Redesigning an antibody Fv against bacterial archease

The target is bacterial protein archease: MTAGFEILDHTADIGVRAWGRTPEEMFEHAVRALFHLMYDPATIAPRLAREVEVHAEGYEYLLVDLFNEILYLFDAEKLAFGDVTILELSPERARIRLVGEPFDPSRHEGRIYVKAATLHQLKVEKRDGLWMGEVYLDI

The starting Fv, its heavy (HC) and light (LC) chains each numbered sequentially, is: VH: QVQLVQSGAEVKKPGASVKVSCKAFGYTDTLYGSHWVRQAPGQGLEWVGWIYPNSGSTKYAQKFQGRVTMTRDTSISTAYMELSRLRSDDTAVYYCARFEFHGYLLLMEVWGQGTMVTVSS VL: DIQMTQSPSSVSASVGDRVTIACRASQDIFLDPNWYQQRPGKAPQLLIYAADNLESGVPSRFSGSGSGTDFTLTINSLQPEDFATYYCQQEPVDSLTFGGGTKLEIK

Structure prediction before any mutation:
């Protein structure tokens, strides 16, 4: 497969694994995996947008920082997202656009409450022509 | 100048399908989705559904569930709406409307010219 | 589902008149409604977004107000080009909901 994701549910650990032919595709699918963990993205309507920009040293820390910004938007602003676009990505910077709406428990199904993305077994690598990322979550 | 151009009018028999296209001109990014809205002769506006352009995720109004399919081809900046098992009460003008950013809001600021679909024996 | 009730369904008025159109939601809404103008044979055009913000290029004789479940569109000093159908529109979540429309006709 050229790009995709899967949920990692190993013993006591929950995380995501995503892949793509470019770092952008891998990041995009990693973020989509996080949405699917938290809620059903197909039920989130396109009402609002948010741009998120993070700076870090390397794709691993960028990915964790992006995840934690998305979790902050859900926890603090009650925003859920149905789509993501990678606007800019380098090893030191990521800028994305998120489209969605306020989360409403009467209309949206919450799945897993995620407290934070962690550095535990954090990995971004290129293997067999594919970029792969793994992020484990504190629930 | 940005605009949406829809495919031409269609005359169909009951039970057939129709596929309406909506091509965007003057846009340089792919961050938008689209709504589809219809209007029967002499009637008000009725939402049919929306599609996210990047993920392709869709939501349809309940009355169209199972009969409508929305797709897009981002390589040619075109959205599609296909309605199957047509009935006479599907006779309407079908509009596409693109989401536009207005600050942090997404608004239906740009509409296609409409496509008349007539369903008759 | 949120239902939008729009009144009146039609109104006859003269150039220069002041007209008010009402829109009521069945329950409180997160984003305040948008208003559209549709001239005969044309696609709808956004006039007002989030209850009271004028879309670019819309004349100042148009205004919106309201909160909670009750919203209004006001047109001061009607012009010949203002004779059209007006729709309020609510958010797309379970269904994007339009009011039934108000046809503004010349008296």
């Amino acid at each position: 497969m050229t790009a995709g994701f899967e949920i990692l549910d190993h013993t006591a650990d929950i995380g995501v694994r995503a892949w793509g032919r470019t770092p952008e595709e891998m990041f995009e699918h990693a973020v989509r995996a996080l949405f699917h963990l938290m809620y059903d993205p197909a039920t989130i309507a396109p009402r609002l947008a948010r741009e998120v920009e993070v700076h870090a040293e390397g794709y691993e820390y960028l990915l964790v920082d992006l995840f934690n910004e998305i979790l902050y938007l859900f926890d603090a602003e009650k925003l859920a997202f149905g789509d993501v676009t990678i606007l800019e990505l380098s090893p030191e910077r990521a800028r994305i656009r998120l489209v969605g709406e306020p989360f409403d428990p009467s209309r949206h199904e919450g799945r897993i409450y995620v407290k934070a993305a962690t550095l535990h077994q954090l990995k971004v690598e290129k293997r067999d022509g594919l970029w792969m990322g793994e992020v484990y979550l504190d629930i | 100048q940005v605009q949406l151009v829809q495919s031409g009018a269609e005359v169909k028999k009951p039970g057939a399908s129709v596929k309406v296209s909506c091509k965007a001109f003057g846009y340089t990014d792919t961050l938008y989705g689209s709504h589809w809205v219809r209007q029967a002769p002499g009637q008000g506006l009725e939402w049919v559904g929306w599609i996210y352009p990047n993920s392709g995720s869709t939501k349809y109004a309940q009355k169209f569930q199972g009969r409508v399919t929305m797709t897009r081809d981002t390589s040619i900046s075109t959205a599609y709406m296909e309605l199957s098992r047509l009935r006479s009460d599907d006779t309407a003008v079908y509009y596409c409307a693109r989401f536009e950013f207005h600050g942090y809001l997404l608004l239906m600021e740009v509409w296609g010219q409409g496509t008349m679909v007539t369903v008759s024996s | 589902d949120i239902q939008m009730t729009q009144s009146p369904s039609s109104v006859s008025a003269s150039v220069g008149d002041r007209v008010t159109i009402a829109c009521r939601a069945s329950q409180d809404i997160f984003l305040d409604p948008n208003w559209y103008q549709q001239r005969p044979g044309k696609a709808p055009q956004l006039l007002i977004y989030a209850a009271d913000n004028l879309e670019s290029g819309v004349p100042s004789r148009f205004s919106g107000s309201g909160s909670g479940t009750d919203f209004t569109l006001t047109i001061n000093s009607l012009q010949p080009e203002d004779f059209a159908t007006y729709y309020c529109q609510q958010e797309p979540v379970d269904s994007l909901t339009f009011g039934g429309g108000t046809k503004l006709e010349i008296k």

All structures and binding effects described here come from computation, not measurement.

The first variant is HC W50L, in CDR-H2, where the tryptophan lies against the target loop Ile44, Ala45 and Pro46. Following this replacement, the Fv is predicted to bind far more weakly than the starting design, which remains the incumbent. No reliable binding mode emerges. Leucine is probably too small to cover the loop as the broad indole does.

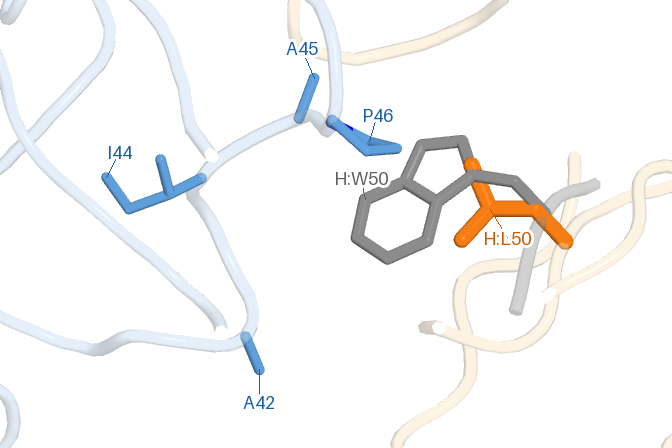
HC W50L beside target Ala42, Ile44, Ala45 and Pro46, with the old side chain gray, the new one orange and target residues blue. Each close-up shows one of several predicted models, with close polar atoms joined by dashes; the text follows the consensus of the predictions, so the two can differ.

HC W50M/Y52I changes that tryptophan along with HC Tyr52, which hydrogen-bonds to the backbone of target Ile44 and rests against Pro46, Gly82, Asp83 and Val99. Against the incumbent, predicted binding is far weaker. The complex cannot be modelled with confidence. Greasy side chains alone seem a poor substitute for these rings, though the loss cannot be apportioned between them.

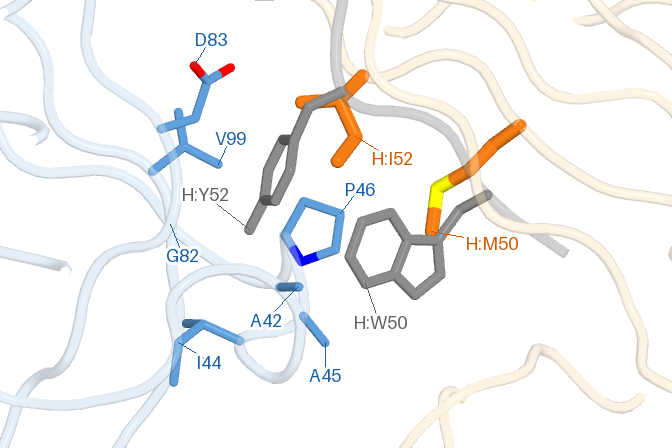
HC W50M/Y52I with the target's Ile44 to Pro46 loop, Gly82, Asp83 and Val99.

HC Y104V alters a CDR-H3 residue whose backbone hydrogen-bonds to that of target Ala49. The change seems to do nothing to predicted affinity, and the tyrosine stays. Valine keeps the bond, while HC Leu31 slips off target Thr85. A main-chain pairing presumably has little need of the ring.

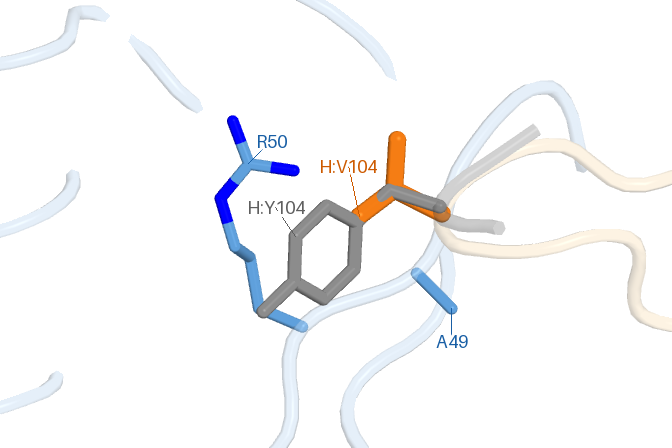
HC Y104V next to target Ala49 and Arg50.

HC N54S shortens a CDR-H2 asparagine that hydrogen-bonds to target Glu28, to the Val84 backbone and, through its own backbone, to Asp83. This variant is a comparable binder to the incumbent in the prediction, and is not kept. Serine retains those partners and adds target Arg32, while the LC Pro92 backbone gains a bond to target Arg47. Extra hydrogen bonds may earn little when water could satisfy the same groups.

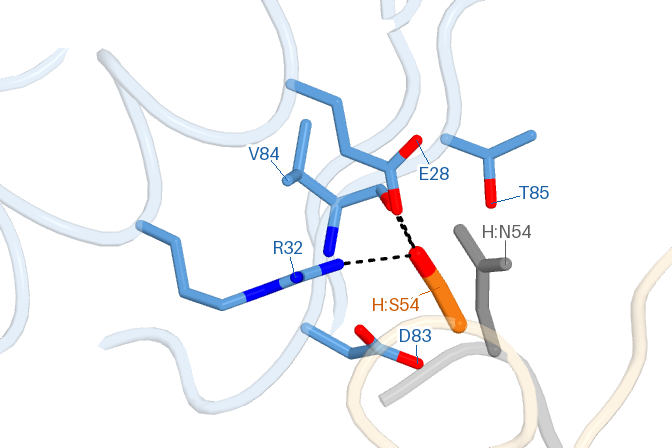
HC N54S among target Glu28, Arg32, Asp83, Val84 and Thr85.

HC Y52Q/P53H replaces the tyrosine spanning target Pro46 and Asp83, and the adjacent proline, which only grazes Asp83. The prediction flags a possible large loss of affinity. There is no trustworthy pose to inspect. Losing the ring could be responsible, as could freeing the CDR-H2 backbone from proline's constraint.

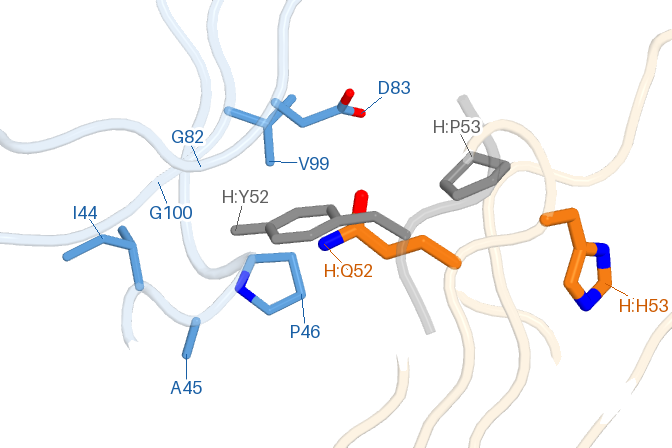
HC Y52Q/P53H near target Ile44, Pro46, Gly82, Asp83 and Val99.

LC P92E puts an acid in CDR-L3, where the proline just brushes target Arg47. Compared with the incumbent, it is predicted to reduce affinity. The glutamate makes only glancing contact with target Ala45, Arg47 and Arg107. Elsewhere, HC Asp29 gains a salt bridge to target Arg97 and HC Tyr104 meets target Arg50, while HC Leu31 leaves target Thr85. The proline may hold a useful loop shape, and the new charge forms no salt bridge to compensate.

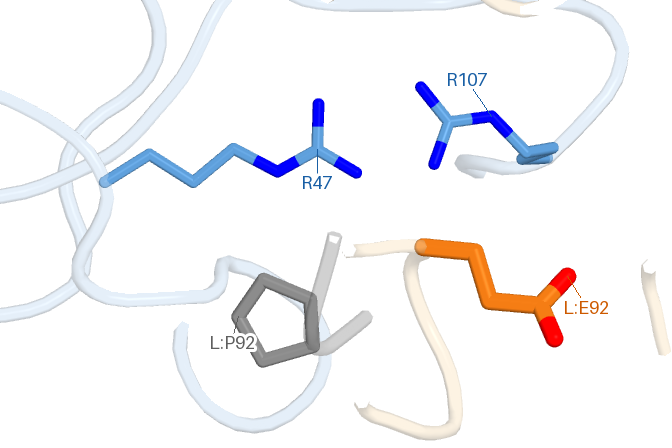
LC P92E with target Arg47 and Arg107, the old binder superposed on the new pose.

HC L106E changes a CDR-H3 leucine that nestles among target Pro46, Arg47, Leu48 and Val99 and pairs backbones with Arg47. Following the replacement, the Fv is expected to bind far more weakly. No convincing complex is found, probably because burying a carboxylate in this largely nonpolar patch is costly, even beside an arginine.

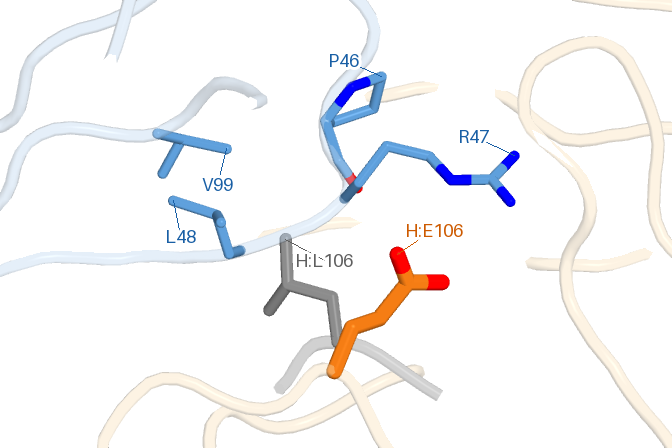
HC L106E amid target Pro46, Arg47, Leu48 and Val99.

HC L31F enlarges a CDR-H1 residue that leans on target Thr85. Relative to the incumbent, still the starting design, modelled binding is stronger, and this variant takes over. The phenylalanine has no persistent contact with the target, so the contacts do not explain the gain.

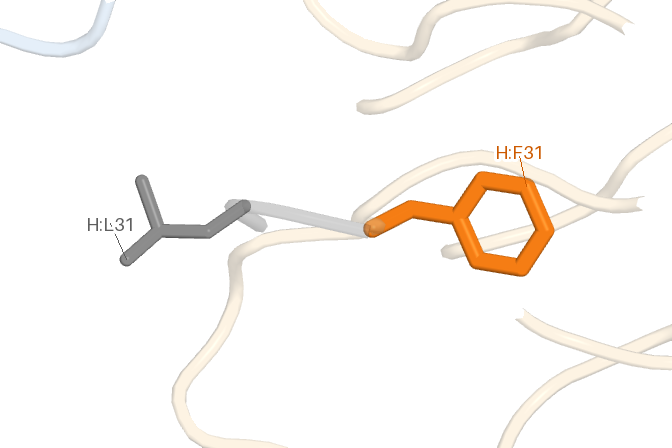
HC L31F, the old binder superposed on the new pose, with no target residue near enough to draw.

HC N54R comes next. In the new incumbent, the asparagine hydrogen-bonds to target Thr85 and the Val84 backbone, and its own backbone engages Arg32 and Asp83. The change seems to help predicted binding and is carried forward. Arginine keeps the backbone bond to Asp83, lies along Asp83 and Glu28, and forms a salt bridge with Glu28 on the target's helix. Its long side chain and flat guanidinium plausibly suit this acidic pair.

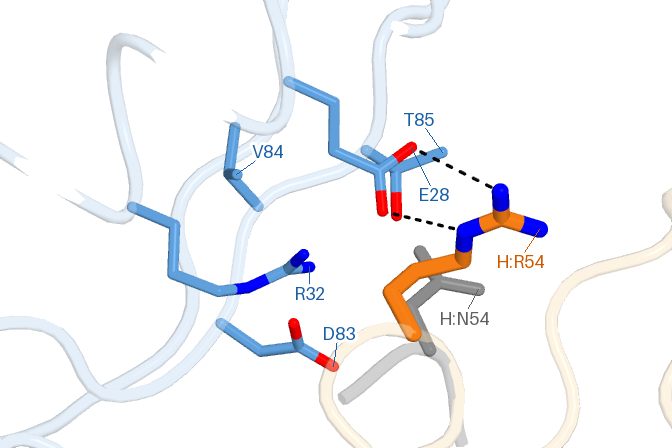
HC N54R with target Glu28, Arg32, Asp83, Val84 and Thr85.

HC Y104D/LC V93T changes both chains. The tyrosine pairs backbones with target Ala49, while the valine, originally against target Arg107, now lacks a steady partner. The variant is a stronger predicted binder than the incumbent, and both replacements are kept. HC Asp104 preserves the pairing and adds a salt bridge to target Arg50. LC Thr93 rests on target Arg107 and hydrogen-bonds to it through its own backbone. Either could contribute, and this variant cannot separate them.

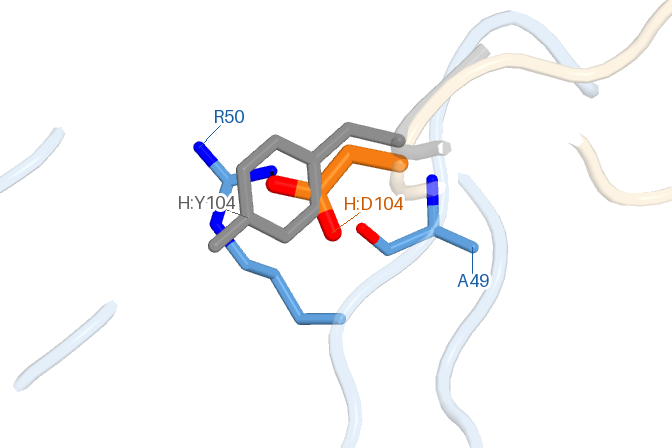
HC Y104D beside target Ala49 and Arg50.

HC R54K exchanges the arginine lying across target Glu28 and Asp83 for another cation. Here the calculation flags a possible large drop in affinity. Lysine keeps the Glu28 salt bridge and the Asp83 contacts, but no longer packs against Glu28. Charge alone appears insufficient, and the guanidinium's shape may matter, although so modest a contact change hardly explains the size of the effect.

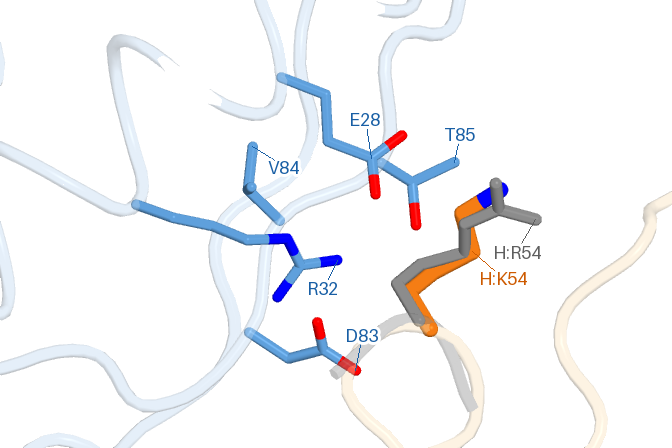
HC R54K among target Glu28, Arg32, Asp83, Val84 and Thr85.

HC D104L removes the acid that bridges to target Arg50 and pairs backbones with Ala49. Compared with the incumbent, it is predicted to lower affinity. Leucine keeps the pairing and lies against Arg50, and LC Glu91 gains packing on target Arg47, but the salt bridge is gone. Since tyrosine and valine were interchangeable here, negative charge looks like the useful feature.

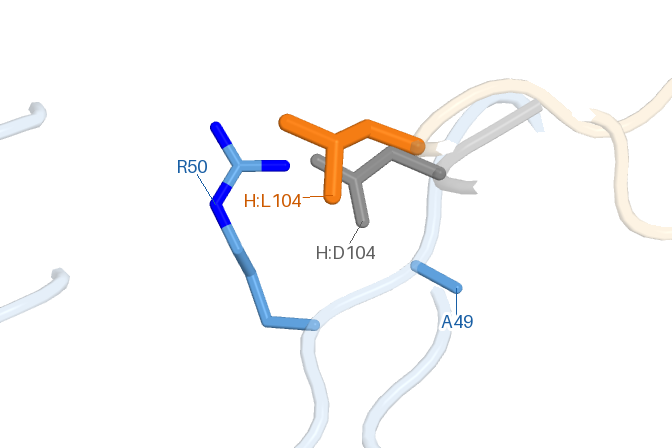
HC D104L next to target Ala49 and Arg50.

HC F99M replaces a CDR-H3 ring that sits against target Pro46. With methionine there, the Fv is modelled to bind far more weakly. Contact with Pro46 survives, while LC Thr93 loses its backbone bond to target Arg107. Aromatic faces pack well against proline, and a flexible methionine probably cannot reproduce that fit.

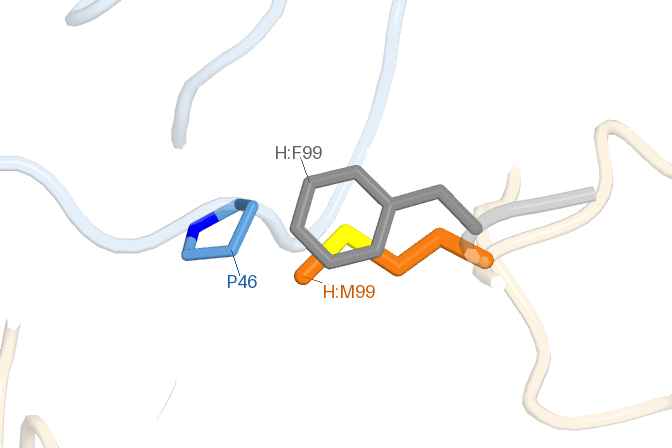
HC F99M at target Pro46.

LC T93Q lengthens the residue that rests on target Arg107 and bonds to it through the main chain. Against the incumbent, predicted binding is about equivalent, and threonine stays. Glutamine keeps the packing without the hydrogen bond, which suggests that this bond matters little and was not the main cost of HC F99M.

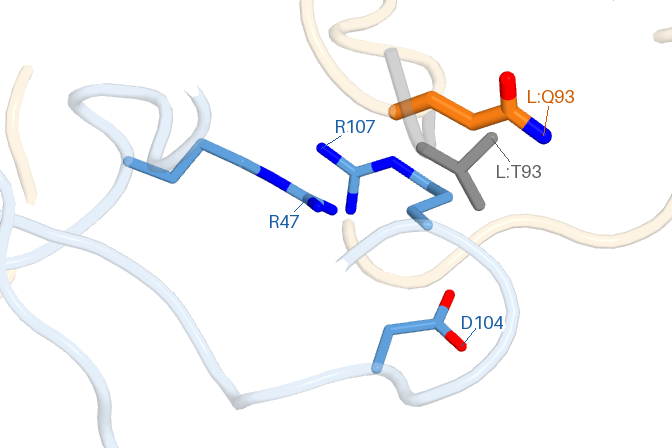
LC T93Q with the target's Arg47, Asp104 and Arg107.

HC Y52L changes the CDR-H2 tyrosine alone. It now hydrogen-bonds to the backbones of target Ile44 and Ala45 and contacts Ile44, Pro46, Gly82, Asp83 and Val99. The replacement seems to hurt predicted binding badly. Leucine reaches only Pro46 and Asp83, HC Leu106 loses target Val99, and HC Arg54 ends up near the like charge of target Arg32. The tyrosine probably both anchors the target loop and helps seat other binder residues, consistent with the earlier variants that lacked it.

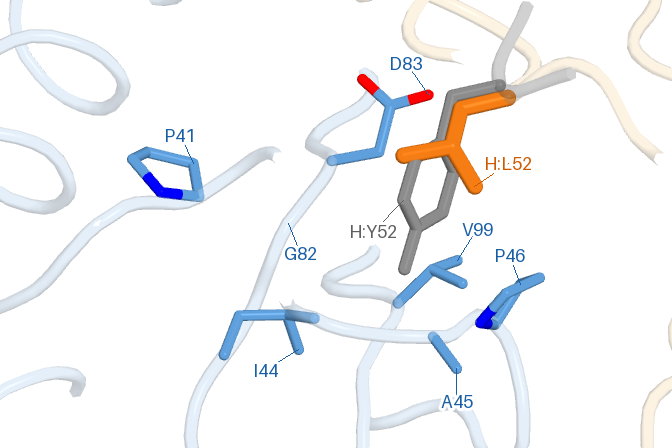
HC Y52L with target Pro41, Ile44, Ala45, Pro46, Gly82, Asp83 and Val99.

The best design overall carries HC L31F/N54R/Y104D and LC V93T. Its interface is confidently modelled, and it is predicted to bind far better than the start: VH: QVQLVQSGAEVKKPGASVKVSCKAFGYTDTFYGSHWVRQAPGQGLEWVGWIYPRSGSTKYAQKFQGRVTMTRDTSISTAYMELSRLRSDDTAVYYCARFEFHGDLLLMEVWGQGTMVTVSS VL: DIQMTQSPSSVSASVGDRVTIACRASQDIFLDPNWYQQRPGKAPQLLIYAADNLESGVPSRFSGSGSGTDFTLTINSLQPEDFATYYCQQEPTDSLTFGGGTKLEIK

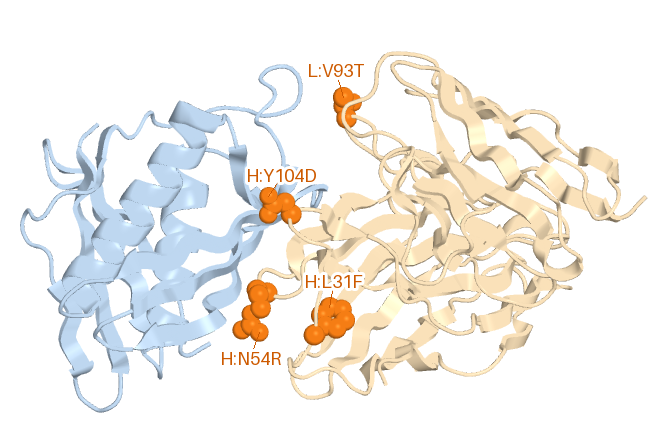
The final complex, with the target pale blue, the binder pale orange and side chains that differ from the start as orange spheres.

For this target, the predictions favor an aromatic and nonpolar core around its Pro46: tryptophan at HC 50, tyrosine at HC 52, phenylalanine at HC 99 and leucine at HC 106. Around that core they favor arginine at HC 54, facing target Glu28 and Asp83, and aspartate at HC 104, facing target Arg50. They also prefer phenylalanine to leucine at HC 31, for no visible reason, while LC 93 accepts threonine or glutamine beside target Arg107. They argue against trading the core rings for nonaromatic side chains, placing an acid at HC 106 or LC 92, and treating lysine as a stand-in for arginine at HC 54.